User: How can a small helical binder cover a protein surface where oily and aromatic side chains lie among charged ones? The target is a bacterial DUF1798 domain-containing protein, and the binder is a 93-residue minibinder.

Target sequence: MDVMSLKADTNKLKRLIDERHQRFLNTEGPVDKKSYDFFNQVKKETDPMFRLTNEWVKEAEAFVKDRKTNVHPNQVKSTHENIEMIILHSYYLDVHRKRFKELYQSSHYVLDMVLDDLEQNEKSSL

Starting binder: PTRRERLEAELPRVTMDAKLLFFWLNRLIAAGNNIDGIAETADRLSAAVDRMEELIEELGHIPPSDAQFYGALIHDFKQAIAKGRAVVRRARG

In silico complex, binder last:
């Protein structure tokens, strides 16, 4: 596991969920939920986003496995799930703004803890 | 609400739940490191597909464009279920 890769992917995820949050806030409904073309568009556009989240969770789980970190493995797992929900809700617009904000804020909280733990890990290796 | 109104409200809701399960199942398959999660999610998607098919049959007369839409989705969902279950069988066999 490469800690520089985890740091880069964590920052990419922070930017991703910021972008998805802005899309959720700025996209006007209603979504045509009976469009197979839209379903295929969502599949195509979300594929690289899901690949990023999958890489991040593998890296984060490996990082916390054998280390004393502030971030807990359960927080890593739940954040992975929350980010997947953020991605899909930003296309389907199917939750209240309050719920989206909760997912968004919770995800940032854990991503920031990972960055803090990475910083502490660098200091310990000095 | 009438029985038909209740079914017409339930079908889109179950369909949205199934879409979310479909995306999650595909990502679990791609990651490949959570066999129990794949099995569980495939079962949940299968149950959602079963419910979709029941609702479509009970409604009886839905627009042809809707029937084509739901048929295409169910096909994709069943393919994902089969893929997930094949992965589980290989890992547990």
């Amino acid at each position: 596991m490469d800690v520089m890769s985890l740091k880069a992917d964590t920052n990419k995820l922070k930017r991703l969920i910021d972008e998805r949050h802005q899309r959720f806030l700025n996209t006007e409904g209603p979504v045509d939920k009976k469009s197979y073309d839209f379903f295929n568009q969502v599949k195509k556009e979300t594929d690289p986003m899901f690949r990023l989240t999958n890489e991040w969770v593998k890296e984060a789980e490996a990082f916390v496995k054998d280390r004393k970190t502030n971030v807990h493995p359960n927080q890593v797992k739940s954040t992975h799930e929350n980010i997947e929900m953020i991605i899909l809700h930003s296309y389907y617009l199917d939750v209240h703004r309050k719920r989206f904000k909760e997912l968004y804020q919770s995800s940032h909280y854990v991503l920031d803890m990972v960055l803090d733990d990475l910083e502490q890990n660098e200091k310990s290796s000095l | 609400p009438t029985r038909r109104e209740r079914l017409e409200a339930e079908l889109p809701r179950v369909t949205m739940d199934a879409k979310l399960l479909f995306f999650w199942l595909n990502r679990l398959i791609a990651a490949g490191n959570n066999i129990d999660g794949i099995a569980e999610t495939a079962d949940r998607l299968s149950a959602a597909v079963d419910r979709m098919e029941e609702l479509i049959e009970e409604l009886g007369h839905i627009p042809p464009s809707d029937a084509q839409f739901y048929g295409a989705l169910i096909h994709d969902f069943k393919q994902a279920i089969a893929k997930g279950r094949a992965v589980v069988r290989r890992a547990r066999g």

Expert: In general, it has to shield nonpolar groups from water without burying unpaired charges. Nothing here comes from an assay: all structures and effects on binding are computed predictions. Each design is made from, and compared with, the best so far, called the parent.

User: Binder N33, in a loop, only grazes target K58. What does N33->D do to the strength of the complex?

Expert: It is predicted to weaken it, so the parent stays. The variant cannot be placed reliably on the target, and so faint an original contact does not explain the loss.

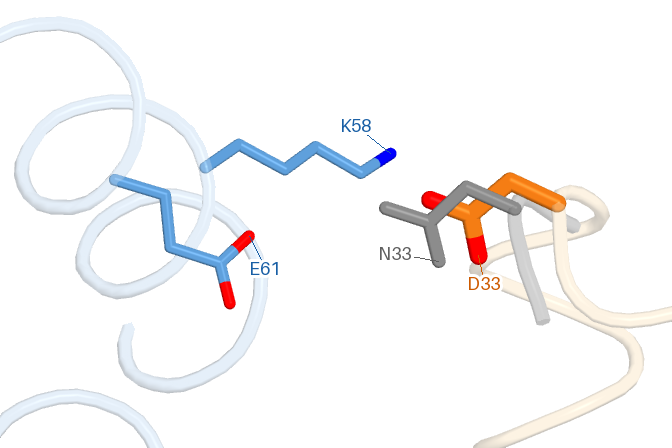
Binder N33->D with target K58 and E61, showing the old side chain in gray, the new in orange and target residues in blue. Only one of the repeated predictions is pictured each time, with dashes for its possible hydrogen bonds; the text goes by what most predictions agree on, which may be fewer bonds.

User: Binder D76, on helix 3, packs against and hydrogen-bonds to target Y36 and forms a salt bridge with target K43. Is D76->V an upgrade or a downgrade for binding?

Expert: A large predicted downgrade, with no dependable bound arrangement. Valine can form neither polar interaction, which probably accounts for the loss.

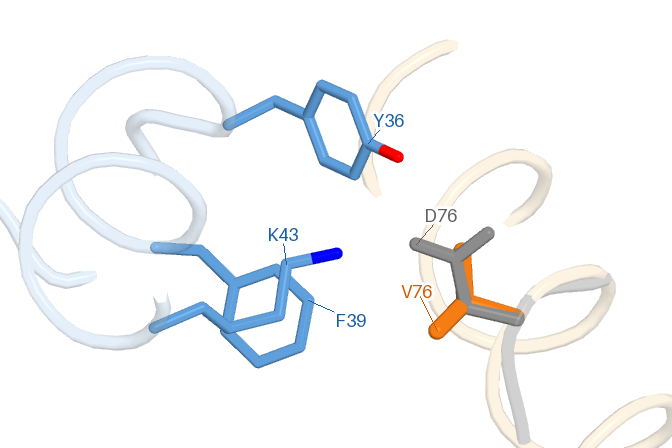
Binder D76->V, overlaid on the parent's pose, with target Y36, F39 and K43.

User: On helix 1, binder K19 lies against target F39 and Y92 and hydrogen-bonds to the backbone of target K33. Could K19->R give a tighter hold?

Expert: No, the modelled hold is far looser, and the binder's placement becomes uncertain. The charge is preserved, so arginine's broad, flat end may fit poorly beside those rings.

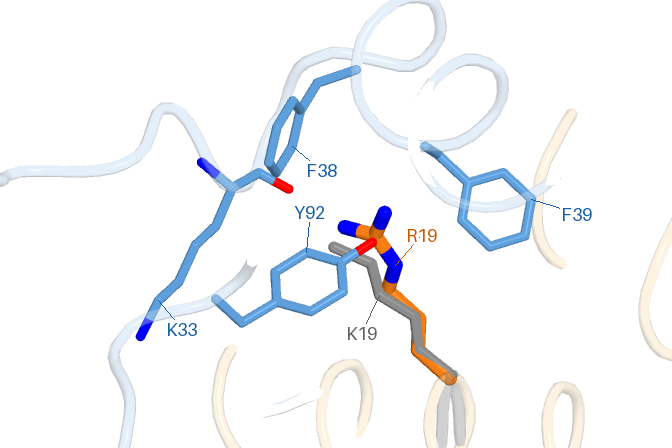
Binder K19->R, overlaid on the parent's pose, with target K33, F38, F39 and Y92.

User: Binder W24, on helix 1, just brushes target E84. Evaluate the effect of W24->R on affinity.

Expert: Predicted affinity rises greatly, and this design becomes the parent. R24 packs against target E84 and forms a salt bridge with it, suggesting that a flexible cation suits this acidic spot better than a bulky ring. Binder R27 also gains packing and a hydrogen bond with target H80, and binder A31 meets target N54.

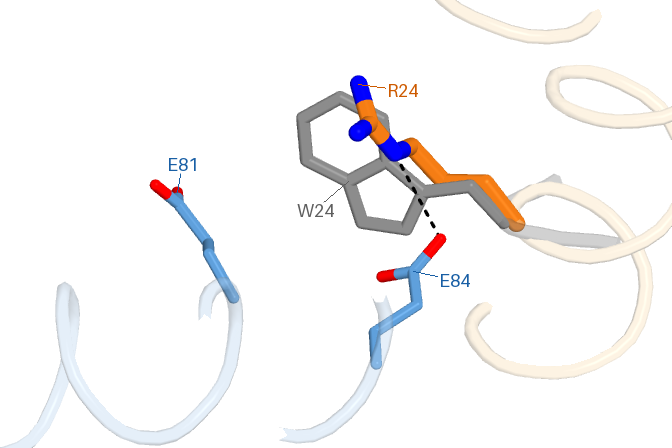
Binder W24->R with target E81 and E84.

User: With binder R24 now paired with target E84, could R24->S cost some grip?

Expert: Yes, the computed grip loosens sharply, so R24 stays. Serine scarcely reaches target N54 and E84, and binder R27 loses target H80. Simply removing tryptophan seems insufficient; arginine's reach and charge probably matter.

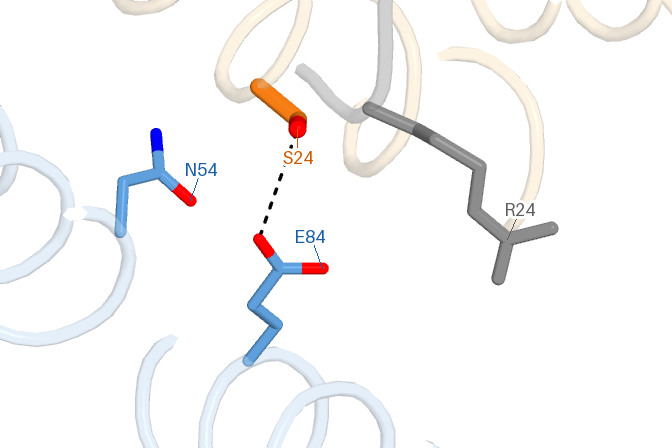
Binder R24->S with target N54 and E84.

User: Binder F23, on helix 1, nestles among target F39, V42, K43, F50, L88 and Y92. Does F23->L do anything to binding at all?

Expert: Yes, it greatly weakens predicted binding. Leucine retains only target K43 and F50, and neighboring interactions shift, with binder K19 losing its hydrogen bond to the target backbone. Although hydrophobic, leucine appears too small to fill this pocket.

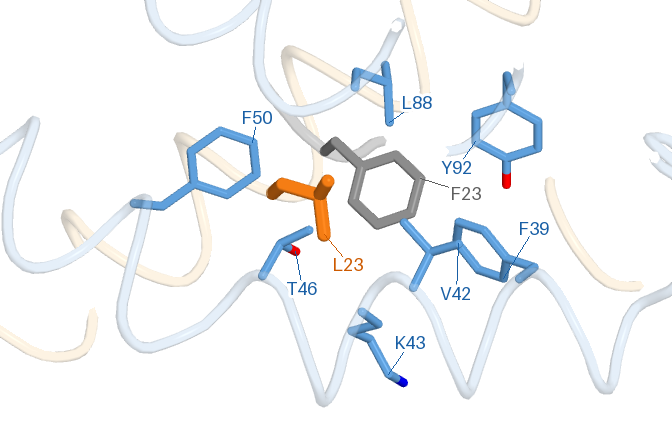
Binder F23->L with target F39, V42, K43, F50, L88 and Y92.

User: Binder D66, on helix 3, rests against target K34 in a salt bridge. What does D66->S do to the strength of the complex?

Expert: It weakens the modelled complex. Serine makes only glancing contact with target K34, so the missing charge pair is the likely cost.

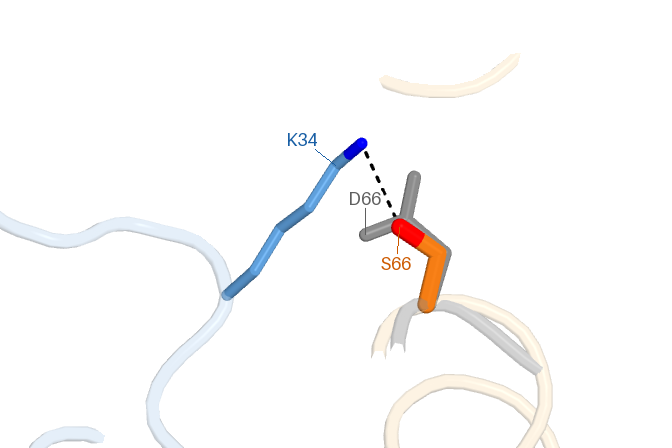
Binder D66->S with target K34, the parent overlaid on the variant's pose.

User: Binder K19 contacts target F39, Y92 and the K33 backbone, while binder L73, on helix 3, touches target Y36 and F39. Is K19->I together with L73->I an upgrade or a downgrade?

Expert: A predicted upgrade, and both mutations pass into the parent. I19 keeps target F39 and Y92 without the hydrogen bond, I73 keeps target F39, and binder M16 gains target D94. Compact nonpolar side chains may suit this aromatic patch, but neither mutation can be credited alone.

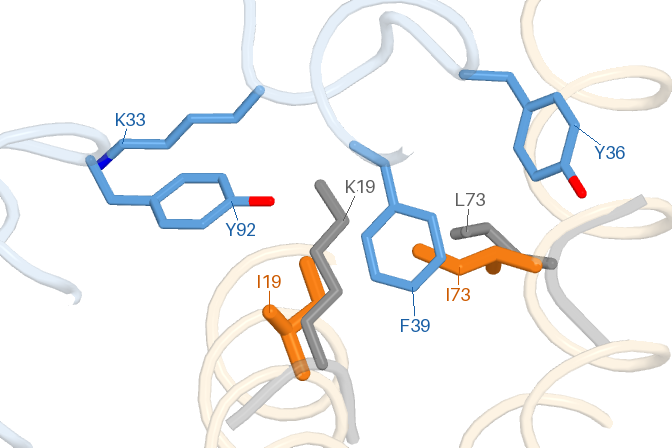
Binder K19->I and L73->I with target K33, Y36, F39 and Y92.

User: Binder N34, in a loop, and D36, on helix 2, have no lasting contact with the target. Could N34->D with D36->E tighten the hold?

Expert: No, the expected hold stays similar, and neither is kept. The new residues do not engage the target steadily either, which probably explains the indifference.

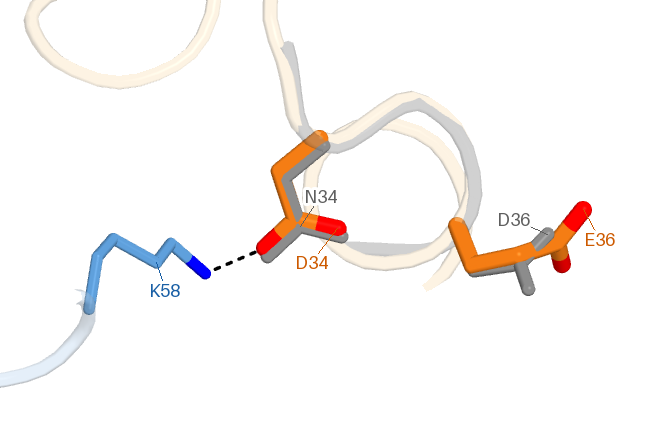
Binder N34->D and D36->E with target K58, the parent overlaid on the variant's pose.

User: Binder F77, on helix 3, leans on target F39. Evaluate the effect of F77->A on affinity.

Expert: Computed affinity falls steeply. Alanine makes no persistent target contact, so removing the ring probably leaves a gap beside target F39.

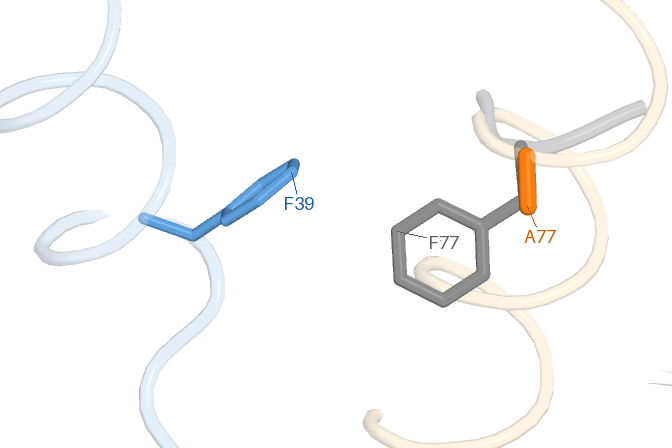
Binder F77->A with target F39.

User: Binder L20, on helix 1, sits against target M85, L88 and H89. Could L20->K cost the binder some grip?

Expert: Yes, the predicted grip is much looser. The binder adopts a different pose, with K20 only skimming target K34. The original, largely nonpolar patch probably cannot compensate a charge for the water it would shed.

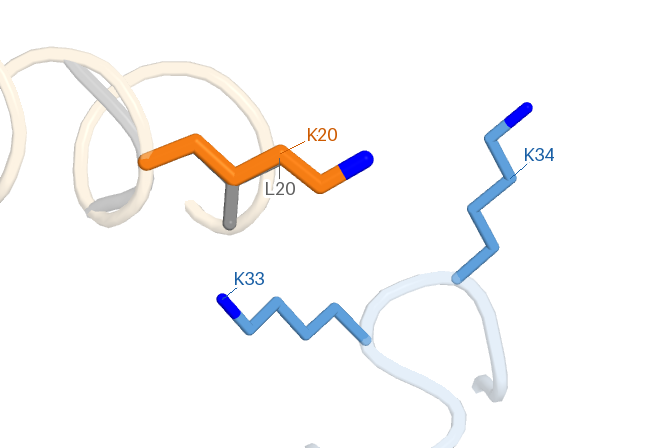
Binder L20->K with target K33 and K34, the parent overlaid on the variant's pose.

User: Binder D76 now touches target F39, besides its hydrogen bond to target Y36 and salt bridge to target K43. Does D76->F do anything to binding?

Expert: Yes, modelled binding weakens. The binder sits differently, placing F76 against target E84 and L88. As with valine, a nonpolar side chain seems unable to replace aspartate's polar interactions.

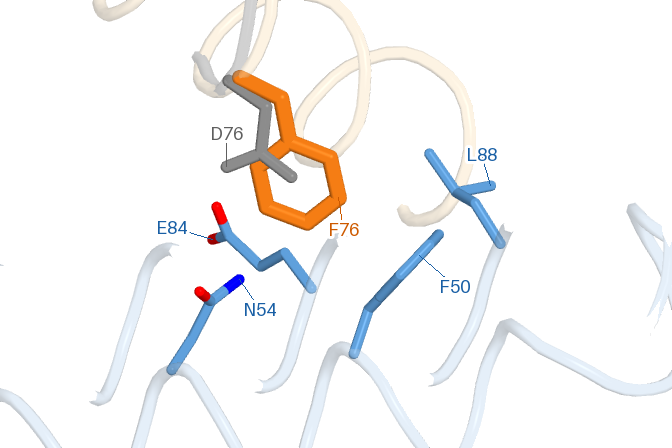
Binder D76->F with target F50, N54, E84 and L88, the parent overlaid on the variant's pose.

User: Binder F23 is surrounded by target F39, V42, K43, F50 and L88. What does F23->Y do to the strength of the complex?

Expert: It is predicted to weaken it greatly. Tyrosine hydrogen-bonds to the backbone of target K43 and keeps target F50 and L88, but loses target F39 and V42. Accommodating the hydroxyl probably displaces the ring, costing more than the new bond returns.

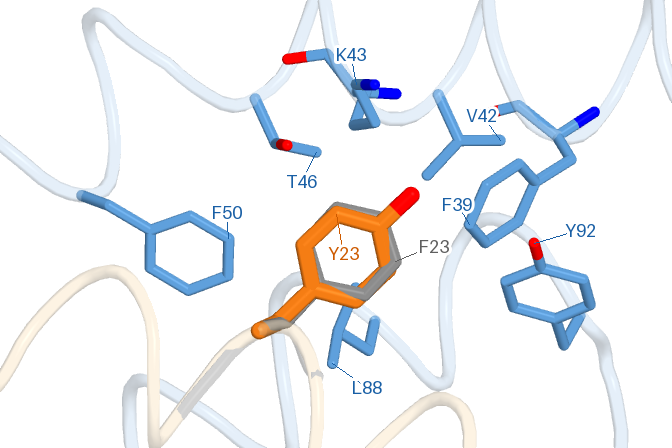
Binder F23->Y with target F39, V42, K43, F50 and L88.

User: On helix 3, binder Y70 lightly touches target K34, and binder I73 packs against target F39. Is Y70->K with I73->F an upgrade or a downgrade?

Expert: A large downgrade in predicted binding. K70 has no stable target contact, while F73 spreads across target K34, S35, Y36 and F39. Elsewhere, binder R24 loses its salt bridge to target E84. The larger ring may shift the binder, though the mutations' effects cannot be separated.

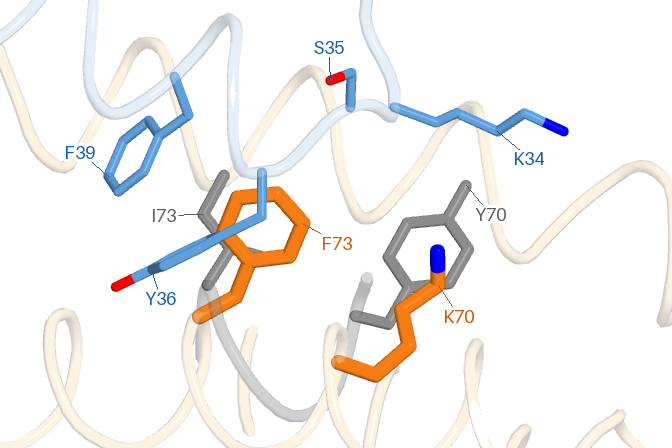
Binder Y70->K and I73->F with target K34, S35, Y36 and F39.

User: Binder R27, on helix 1, touches target F50, N54 and H80, with a backbone hydrogen bond to N54, a hydrogen bond to H80 and a salt bridge to target E84. Could R27->A give a tighter hold?

Expert: Yes, the computed hold is tighter, making this the parent. A27 fits against target F50 and R51. Binder M16 gains target L88 and binder N33 gains target K58, although some contacts go, including binder D76's salt bridge to target K43. A small side chain may allow closer seating and remove a positive charge near target R51.

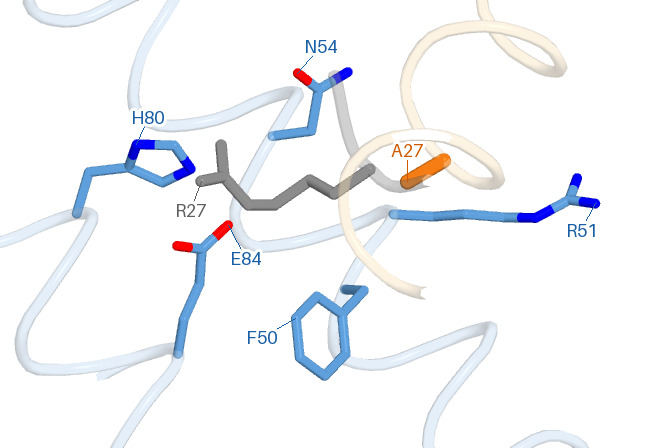
Binder R27->A with target F50, R51, N54, H80 and E84.

User: Binder N26, on helix 1, grazes target K43, and binder N33 now lies against target K58 with a backbone hydrogen bond. Evaluate the effect of N26->R with N33->D on affinity.

Expert: Predicted affinity decreases. In an altered pose, R26 meets target M85 and D33 has no steady partner. N33->D was unfavorable alone in an earlier parent, so it may contribute, but the role of N26->R is unresolved.

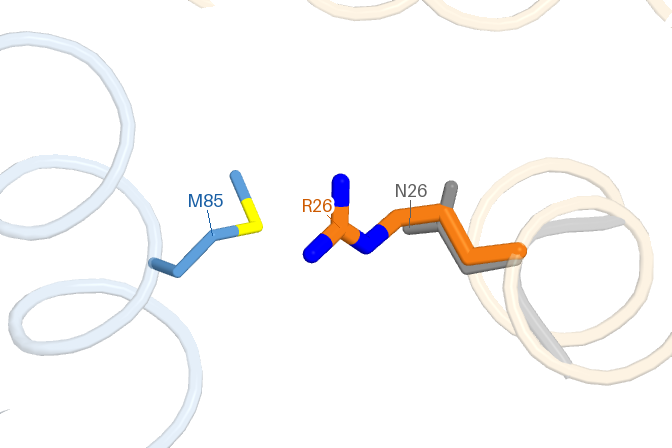
Binder N26->R with target M85, the parent overlaid on the variant's pose.

User: Binder F23 still occupies the pocket of target F39, V42, K43, F50 and L88. Could F23->R cost some grip?

Expert: Yes, a great deal of the modelled grip. Arginine gains a hydrogen bond to target T46 and a salt bridge to target D47, but abandons target F39, V42 and L88. Like leucine and tyrosine, it apparently cannot reproduce phenylalanine's fit.

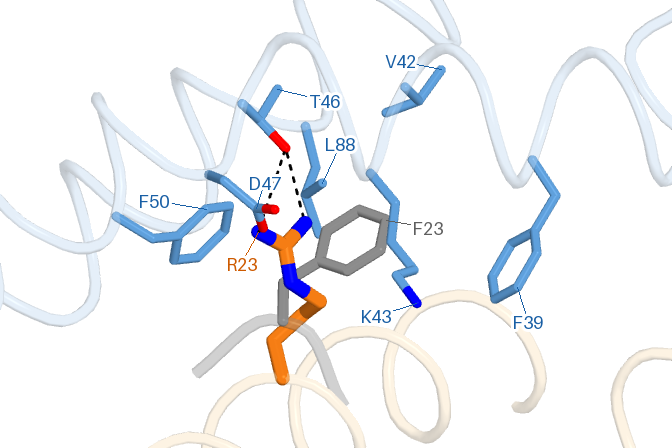
Binder F23->R with target F39, V42, K43, T46, D47, F50 and L88.

User: Binder L20 now contacts target E84, M85 and L88. Does L20->D do anything to binding at all?

Expert: Yes, predicted binding is far weaker. The binder relocates, with D20 forming a salt bridge to target K33 near the like-charged target D94. Both charges fare badly at this position, suggesting that it needs nonpolar packing.

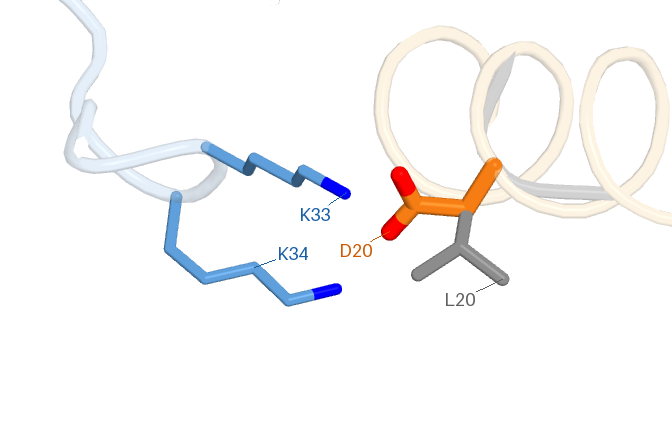
Binder L20->D with target K33 and K34, the parent overlaid on the variant's pose.

User: Which design ranks highest overall?

Expert: The one carrying K19->I, W24->R, R27->A and L73->I. It is predicted to bind far better than the start, and its interface is modelled with confidence.

Its sequence: PTRRERLEAELPRVTMDAILLFFRLNALIAAGNNIDGIAETADRLSAAVDRMEELIEELGHIPPSDAQFYGAIIHDFKQAIAKGRAVVRRARG

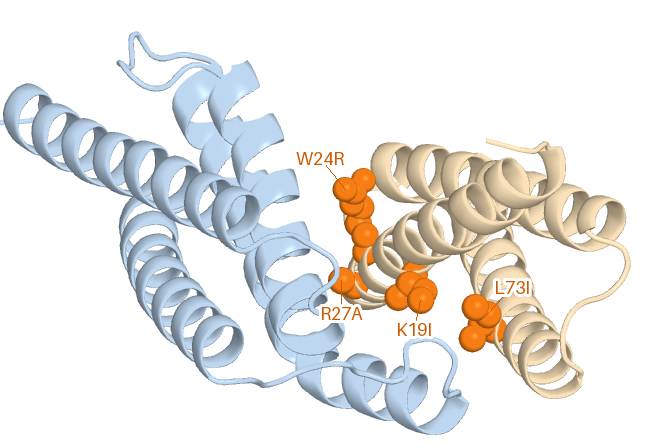
The whole final complex, with the target pale blue, the binder pale orange and side chains that differ from the start as orange spheres.

User: What does this target want from a binder?

Expert: The predictions favor a closely fitted nonpolar center built from helices 1 and 3. That means phenylalanine at binder position 23 among target F39, V42, F50 and L88, leucine at 20 against target M85 and L88, and phenylalanine at 77 against target F39. Isoleucines at binder positions 19 and 73 are favored as a pair, and alanine is preferred to arginine at 27.

Around that center, they favor matched polar groups: binder R24 with target E84, binder D66 with target K34, and binder D76 with target Y36. Binder M16, F22, F69 and A72 also line the interface, but their alternatives are unexplored.

On the binder, the predictions argue against a charge at 20, arginine at 19, aspartate at 33, nonpolar replacements at 76 and shrinking 24 or 77. They also strongly disfavor replacing F23, even when the substitute adds a hydrogen bond or salt bridge.